The target is a cation transporter from Fusobacteriaceae, possibly a single domain of it.

Target sequence: MMNTLLKTAFFYFNKIKVIHSIPGRIRLAVPGLNNVPENMRKYEHYTTSLIKIEKGIKDVSYSYVTGKVLLIYDTNETNEKKILDWINFIWKKVIDNEDIYNKMQPEEIEKNLDKLYEMLCKELKKGR

Starting minibinder sequence: MNLLHFILQAQLFNKLIKALSKSKNQGKITDEAKKELKEFKKIYPNNYNEVKKFAKKIMKKAKKDDDEDEEEVIKILKLFVKLFKELN

This is the structural model for those sequences.
């Protein structure tokens, strides 16, 4: 289980960077995205659904070759800061709930991914 | 941003931390620690200067808190930086 200092270390290596931003459109550099195996790309929709809990997100596009994510959003409903804070909050919640999955084998995690997703949705919506 | 992949990366990080802790307790760099760091470097190809800068920032934050659990983490992070340099 990660204490606070180790979580800081983990997030340092997973820091999401804004590489281009204009009203309504943000492009992010996402560490590790270009290392996602092709057979895991089918689970992309879970991340899209979590991100879209933030009101105003219109589209989320992933480039697994370049490790970039493009977000399209409604400037009347959200902004760059809220979107970045939301995405970082999602990943923080995944790490904070590691007790659920830290003893599971990778195959077991994949098999139960829908259940893990539903638990995360419930947890994330409590803070809204 | 892939939920499954992110969870597996977190597990990989935890395995690395455990392996480094065992190496610290045994007073030697174990083959397990070398293996786990190589897996970590495949995903996070940071250079040594970036790793050293990161470790310095974390250790400064930990010293400010003066927490015994954080002292253990500092020892683990020092070993991580040392091993990272040796495996470059």
């Amino acid at each position: 289980m990660m204490n606070t200092l180790l979580k800081t270390a983990f997030f340092y290596f997973n820091k999401i960077k804004v590489i281009h931003s204009i009203p309504g459109r943000i492009r992010l550099a996402v560490p590790g995205l270009n290392n996602v195996p092709e057979n895991m790309r089918k689970y992309e929709h879970y991340t899209t659904s979590l991100i879209k809990i933030e009101k105003g997100i219109k589209d989320v596009s992933y480039s697994y070759v370049t490790g970039k994510v493009l977000l399209i959003y409604d400037t009347n409903e959200t902004n760059e800061k809220k979107i970045l804070d939301w995405i970082n909050f999602i990943w923080k919640k995944v790490i904070d709930n590691e007790d659920i999955y830290n003893k599971m084998q990778p195959e077991e995690i994949e098999k139960n991914l829908d259940k893990l997703y539903e638990m995360l949705c419930k947890e994330l919506k409590k803070g809204r | 941003m892939n939920l499954l992949h992110f969870i597996l990366q977190a597990q990989l990080f935890n395995k690395l931390i455990k392996a480094l802790s065992k190496s610290k307790n045994q007073g030697k760099i174990t083959d397990e620690a070398k293996k786990e760091l190589k897996e970590f470097k495949k995903i996070y190809p940071n250079n040594y200067n970036e790793v050293k800068k990161f470790a310095k920032k974390i250790m400064k934050k930990a010293k400010k808190d003066d927490d015994e659990d954080e002292e253990e983490v500092i020892k683990i992070l020092k070993l991580f930086v040392k091993l990272f340099k040796e495996l470059n």

All structures and binding outcomes here are predictions, with no experimental measurements behind them.

Problem: The starting design is the first template. How does it fare with L3I in helix 1, N46R in a loop and I58F in helix 3?

Solution: The variant ranks about the same, so the template stays. Binder Ile3 keeps the backbone hydrogen bond to target Thr47 and the contact with Leu113, but trades target Tyr46, Tyr117 and Leu120 for Trp91. Binder Arg46 hydrogen-bonds to the backbone of target Phe13, and binder Phe58 adds target Ala9. Gains and losses may cancel.

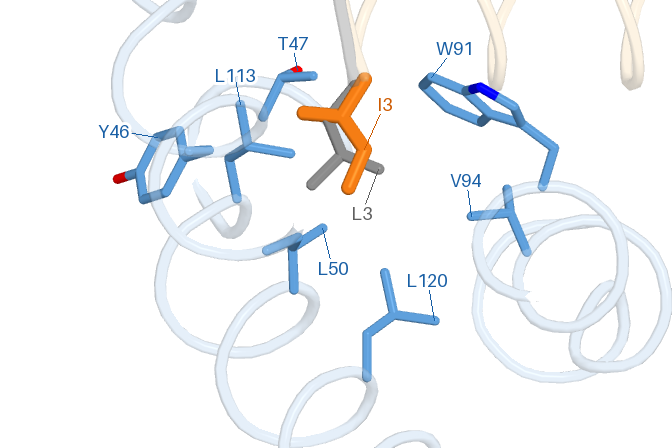
L3I, with the old side chain gray and the new one orange, near target Tyr46, Thr47, Trp91 and Leu113 in blue. Only one of the repeated predictions is pictured each time, with dashes for its possible hydrogen bonds; the text counts only contacts that most of the models share.

Problem: What does F13Y, which adds a hydroxyl to a ring in helix 1, do alone?

Solution: It is predicted to impair binding and is dropped. Binder Phe13 rests against target Met2, Leu6 and Phe10; tyrosine exchanges Met2 for target Phe13. Hydrogen bonds from binder Asn14 to target Glu98 and from binder Tyr44 to target Asn14 disappear. This nonpolar patch probably accommodates a hydroxyl poorly.

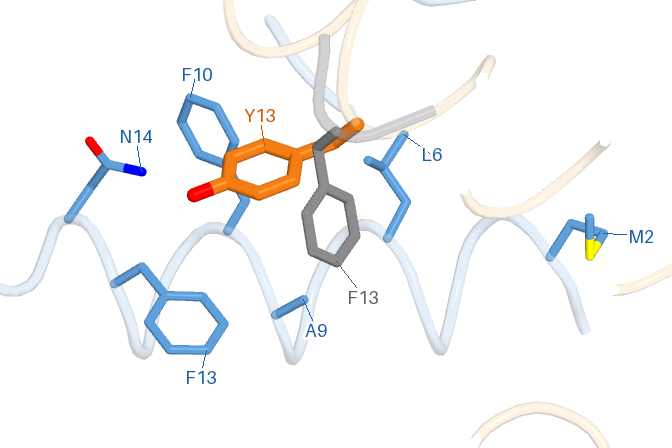
F13Y beside target Met2, Leu6, Phe10 and Phe13.

Problem: How does a variant with A10L in helix 1 and D69S in helix 4 compare?

Solution: It ranks better and becomes the template. Where binder Ala10 meets only target Phe10, leucine also reaches target Ile95, Glu98 and Tyr101. Binder Asp69 grazes target Asn3, while serine has no lasting contact. Extra nonpolar burial is a plausible cause, but neither substitution is tested alone.

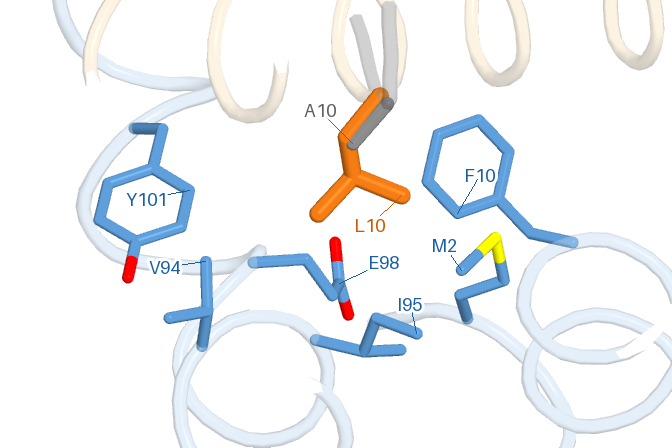
A10L among target Phe10, Ile95, Glu98 and Tyr101.

Problem: What follows from trimming a binder loop residue with N46A?

Solution: Predicted binding is essentially unchanged, and the template is kept. Neither asparagine nor alanine holds a steady contact with the target here, so there appears to be little to lose.

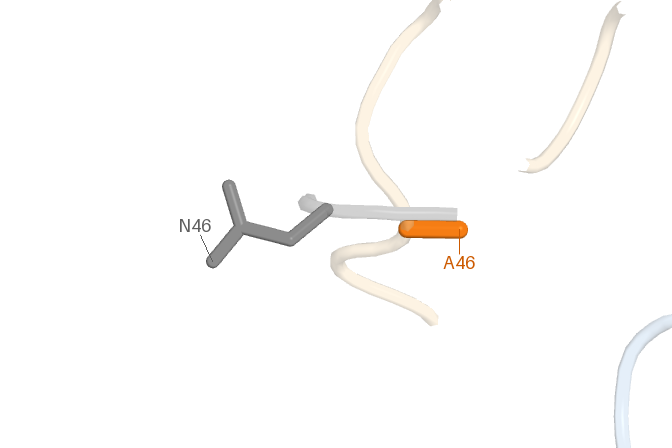
N46A, with no target residue near enough to be drawn.

Problem: Where does F6G in helix 1, combined with V51L and K53E in helix 3, place the design?

Solution: It comes out behind in the prediction and is set aside. Binder Phe6 nestles among target Phe10, Asn14, Trp91, Val94 and Ile95, whereas glycine only brushes Phe10 and Trp91. Binder residue 51 still meets target Phe13, and binder residue 53 remains without a steady partner. Glycine is the likeliest culprit, since it vacates a largely hydrophobic pocket and tends to destabilize helices.

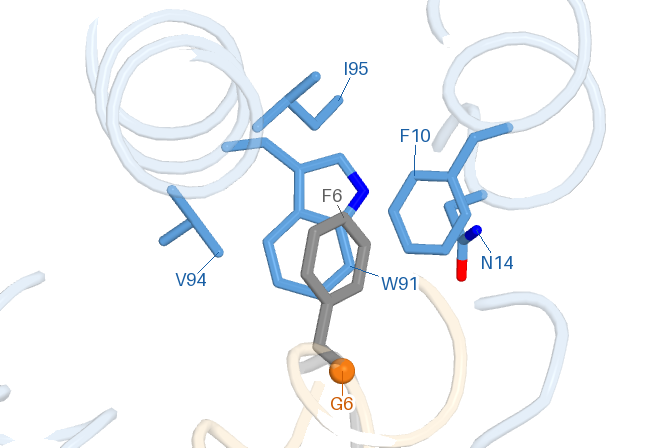
F6G with target Phe10, Trp91, Val94 and Ile95.

Problem: What is expected of F80N, a single substitution in helix 4?

Solution: It is expected to hurt, so binder Phe80 stays. Its ring lies against target Phe13, a contact that the small, polar asparagine loses. Aromatic packing seems to matter here, though the ring may also support the binder's own fold.

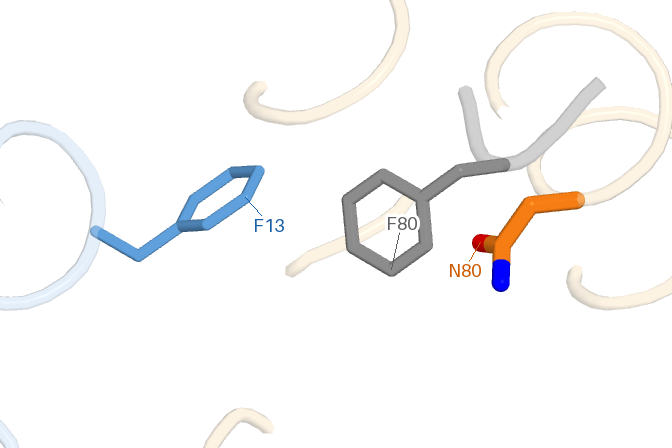
F80N next to target Phe13.

Problem: How do H5Y in helix 1, F40W in helix 2 and E70Q in helix 4 fare together?

Solution: The prediction is roughly level, and none is retained. Binder His5 touches target Val36 and Met40, and tyrosine adds Asn35 and Pro37 in the target's loop. Binder residues 40 and 70 keep their respective partners, target Phe13 and Leu5. The wider coverage may be offset elsewhere, as binder Phe13 loses target Leu6.

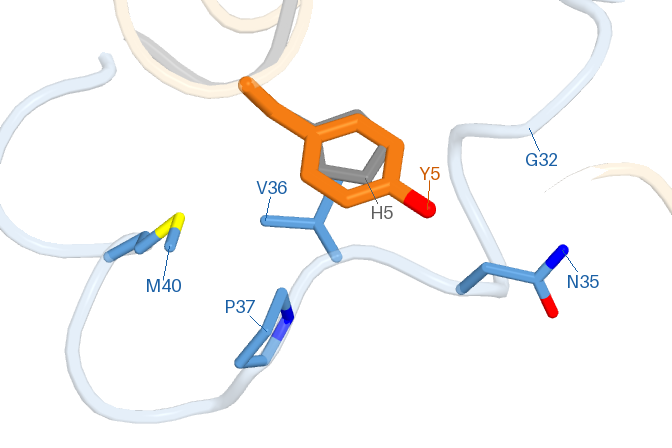
H5Y alongside target Asn35, Val36, Pro37 and Met40.

Problem: In helix 1, I7V shrinks one side chain and L10F enlarges another. What is the net effect?

Solution: The variant ranks alongside the template, which stays. Binder Val7 retains target Tyr101 and Ile109. Binder Phe10 keeps the leucine's partners and adds target Met2 and Lys7, while binder Leu3 loses target Val94. Touching more of the target does not necessarily raise predicted affinity.

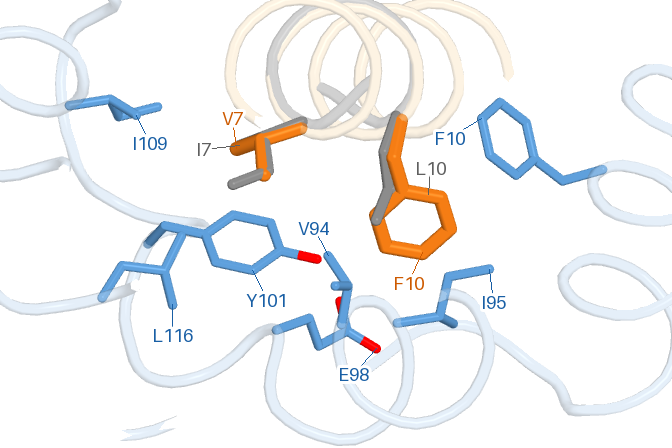
L10F and I7V near target Phe10, Ile95, Tyr101 and Ile109.

Problem: What happens when helix 1 takes H5W, L10A and I17V?

Solution: The combination is predicted to improve binding and becomes the template. Binder Trp5 keeps target Val36 and Met40, adds Asn35 and Pro37, and hydrogen-bonds to the backbone of target Gly32. Binder Ala10 retreats to target Phe10 alone, binder Asn14 regains its bond to target Glu98, and binder Val17 still meets target Leu6. Tyrosine at binder position 5 covers the same residues without the Gly32 bond, suggesting a role for the indole NH, although no variant isolates it.

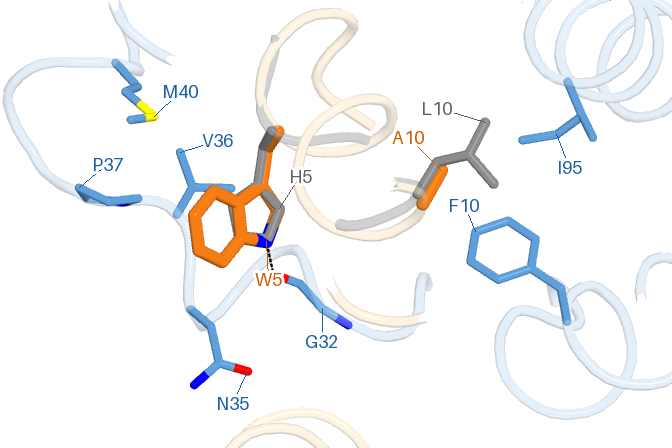
H5W and L10A with target Phe10, Gly32, Val36, Pro37 and Met40.

Problem: How does the design respond to Q11L in helix 1 and F54W in helix 3?

Solution: It ranks far worse, and both are discarded. Binder Gln11 hydrogen-bonds to the backbone of target Tyr101 and Met104; leucine can only lean on target Tyr101, Asn102 and Ile109. Binder Trp54 trades target Thr8 for Phe13 and bonds to the backbone of target Ala9. Depriving backbone groups of the glutamine may be costly, but the bulky tryptophan could contribute too.

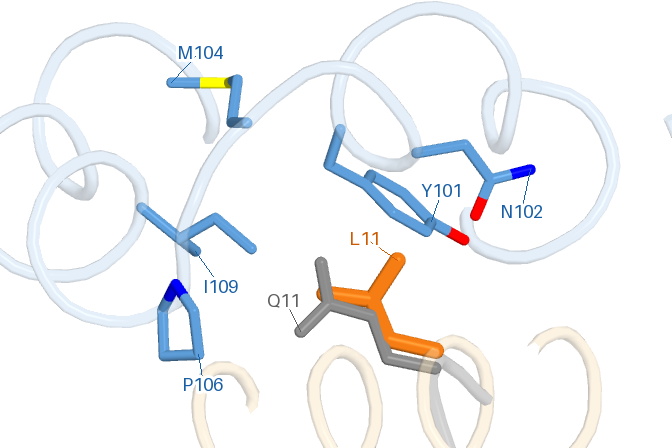
Q11L beside target Tyr101, Asn102, Met104 and Ile109.

Problem: What comes of placing isoleucines in helix 1 through F6I and N14I?

Solution: The pair is expected to hurt and is not kept. Binder Ile6 holds target Phe10, Trp91 and Val94 but misses Asn14 and Ile95, which the ring reaches. Binder Ile14 touches target Glu98 without the asparagine's hydrogen bond. An underfilled pocket would fit both this result and the one with F6G, though neither separates the substitutions.

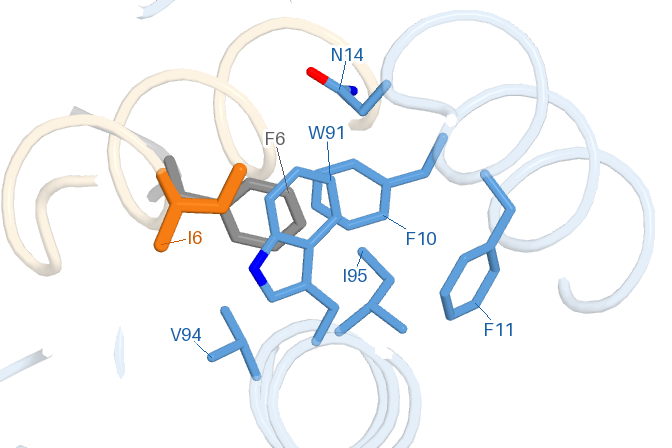
F6I among target Phe10, Asn14, Trp91, Val94 and Ile95.

Problem: How do the neighbouring helix 1 substitutions F13W and N14T compare with the template?

Solution: They come out far behind in the prediction and are dropped. Binder Trp13 keeps target Met2 and Phe10 and adds Ala9 and Phe13, but its packing against target Leu6 gives way to a backbone hydrogen bond. Binder Thr14 leaves target Met2 and Glu98 for Asn102. The larger ring may fit awkwardly, and threonine's branching is generally unfavorable in a helix.

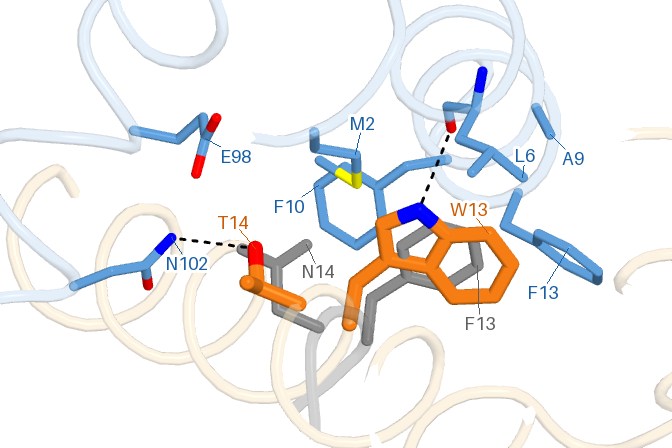
F13W and N14T near target Met2, Leu6, Phe10, Glu98 and Asn102.

Problem: What is the outcome of M1Q at the binder's N terminus, E50K in helix 3 and E70F in helix 4?

Solution: The variant ranks far worse, leaving the template in place. In the template, binder Met1 tucks among target Val30, Thr47, Ile87 and Trp91, binder Glu50 makes a backbone hydrogen bond with target Tyr12, and binder Glu70 skims target Leu5. The variant cannot be placed reliably on the target, so its contacts offer no explanation. Polar glutamine in a mostly hydrophobic pocket is one possible cause.

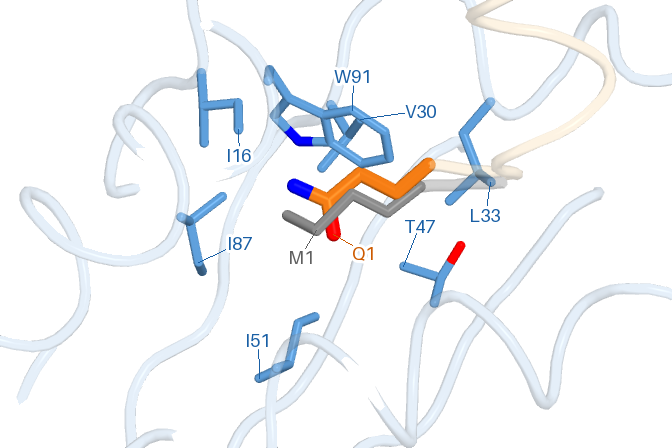
M1Q with target Val30, Thr47, Ile87 and Trp91.

Problem: What do Y44Q in a loop and E50H in helix 3 do together?

Solution: They are predicted to impair binding greatly and are not adopted. Binder Tyr44 lies against target Phe13, Asn14 and Pro31. Glutamine preserves the hydrogen bond to target Asn14 but packs only against target Phe13. Binder His50 loses the backbone hydrogen bond with target Tyr12. Either the missing ring or the missing bond could be responsible.

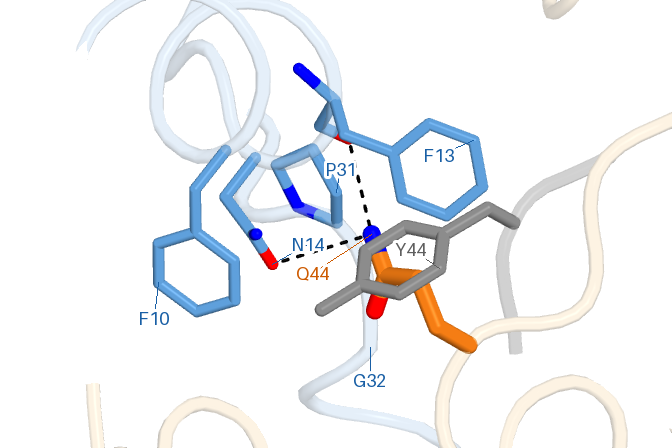
Y44Q beside target Phe13, Asn14 and Pro31.

Problem: Where does a variant with A10I and F13L in helix 1 and E70V in helix 4 rank?

Solution: It ranks far worse, so the template stands. Binder Ile10 reaches beyond target Phe10 to Val94, Ile95, Glu98 and Tyr101, but binder Leu13 loses target Met2 and binder Val70 has no steady contact. The hydrogen bonds from binder Trp5 to target Gly32 and from binder Asn14 to target Glu98 also vanish. Earlier variants tolerate leucine and phenylalanine at binder position 10, so size there is unlikely to be the whole explanation.

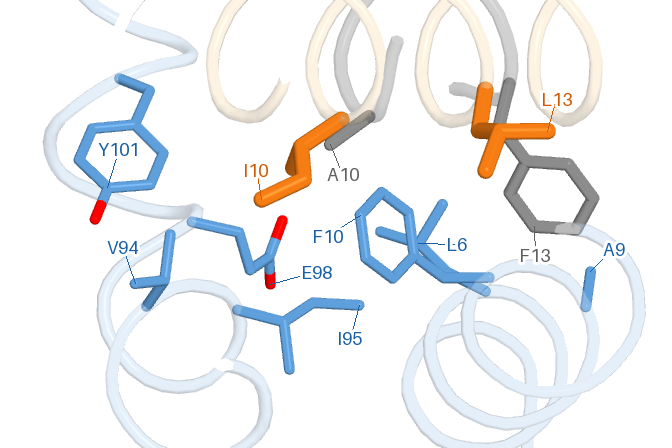
A10I and F13L near target Leu6, Phe10, Ile95 and Tyr101.

Problem: What is predicted for L4W and F13Y in helix 1 with L77I in helix 4?

Solution: The set is expected to hurt badly and is discarded. Binder Trp4 swaps target Tyr43 for Pro37, while binder Trp5 and Leu8 both lose target Met40, which suggests crowding. Binder Tyr13 bonds to the backbone of target Leu6 instead of packing against that residue, and binder Ile77 loses target Leu5. F13Y already ranks worse alone in an earlier template; its companions may deepen the loss.

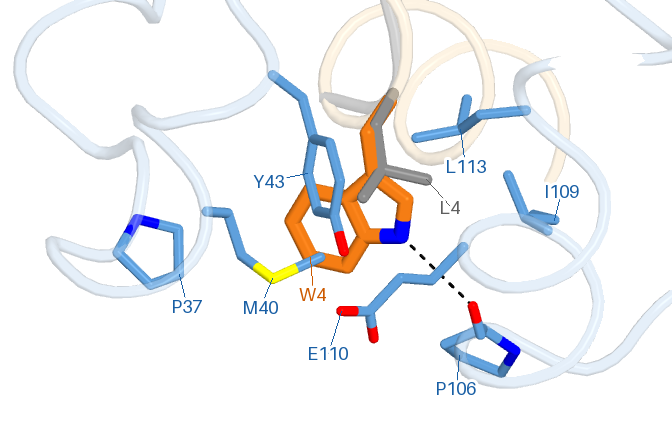
L4W among target Pro37, Met40, Tyr43 and Ile109.

Problem: How does F13W in helix 1 fare alongside V51A and I58V in helix 3?

Solution: In the prediction it comes out far behind, and the template is unchanged. Binder Trp13 again replaces packing against target Leu6 with a bond to its backbone. Binder Ala51 and Val58 still touch target Phe13 and Leu5, respectively. Both variants containing F13W fall steeply, which casts suspicion on it, though the smaller helix 3 residues might also loosen the fold.

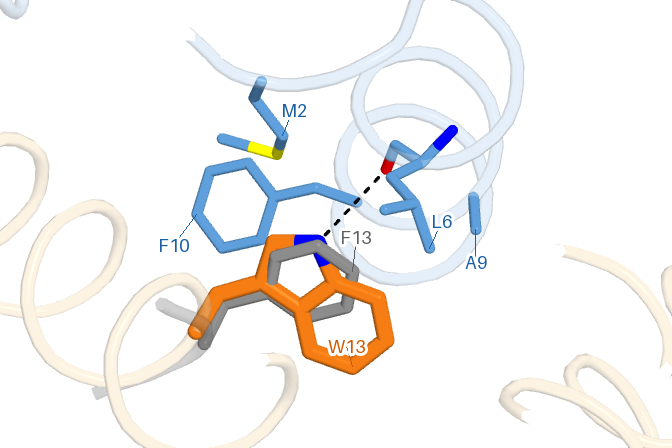
F13W with target Met2, Leu6, Ala9 and Phe10.

Problem: Q9N shortens a helix 1 side chain by one methylene. What results?

Solution: The variant ranks better and becomes the template. Binder Gln9 only grazes target Phe10, Asn14, Pro31 and Gly32, whereas asparagine settles against target Phe10. Binder Ile7 also gains target Val94. The predicted gain belongs to this substitution alone, perhaps because the shorter amide lets helix 1 sit more snugly.

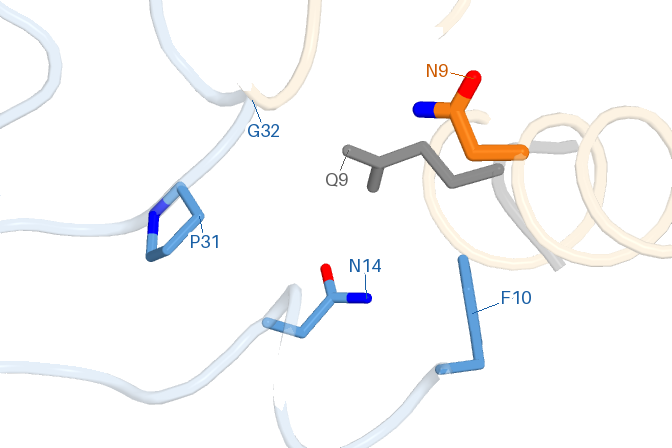
Q9N beside target Phe10, Asn14, Pro31 and Gly32.

The best design overall carries H5W, Q9N, I17V and D69S, with binder position 10 back at alanine. It ranks far better than the start, and its interface is predicted with confidence.

Final sequence: MNLLWFILNAQLFNKLVKALSKSKNQGKITDEAKKELKEFKKIYPNNYNEVKKFAKKIMKKAKKDDDESEEEVIKILKLFVKLFKELN

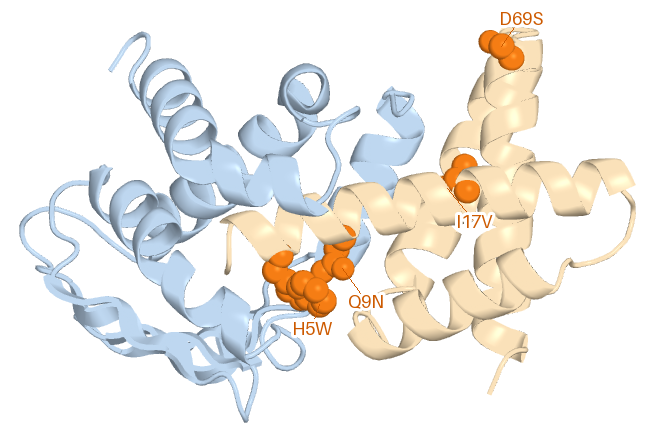
The whole final complex, with the target pale blue, the binder pale orange and the side chains that differ from the start as orange spheres.

The predictions favor a binder whose N terminus and first helix lay nonpolar side chains into the target's hydrophobic surface. Binder Met1 and Phe6 sit by target Trp91, binder Leu3 and Leu4 by target Leu113, and binder Ile7 by target Tyr101. At binder position 13, phenylalanine is preferred against target Met2, Leu6 and Phe10: every variant with tyrosine, tryptophan or leucine there ranks lower. Binder Phe40, Tyr44 and Phe80 gather aromatic rings around target Phe13, with direct evidence for keeping Phe80.

Polar groups appear useful where they meet the target's backbone without sacrificing packing, as with binder Trp5 and Gln11, though that evidence comes from combined substitutions. On the binder, asparagine is favored over glutamine at position 9, alanine suffices at position 10, and position 46 seems tolerant. The predictions argue against shrinking binder Phe6, replacing binder Phe13 or making binder Phe80 small and polar, and more tentatively against a polar residue at binder position 1, extra bulk at position 4, a nonpolar residue at position 11 or loss of the ring at position 44.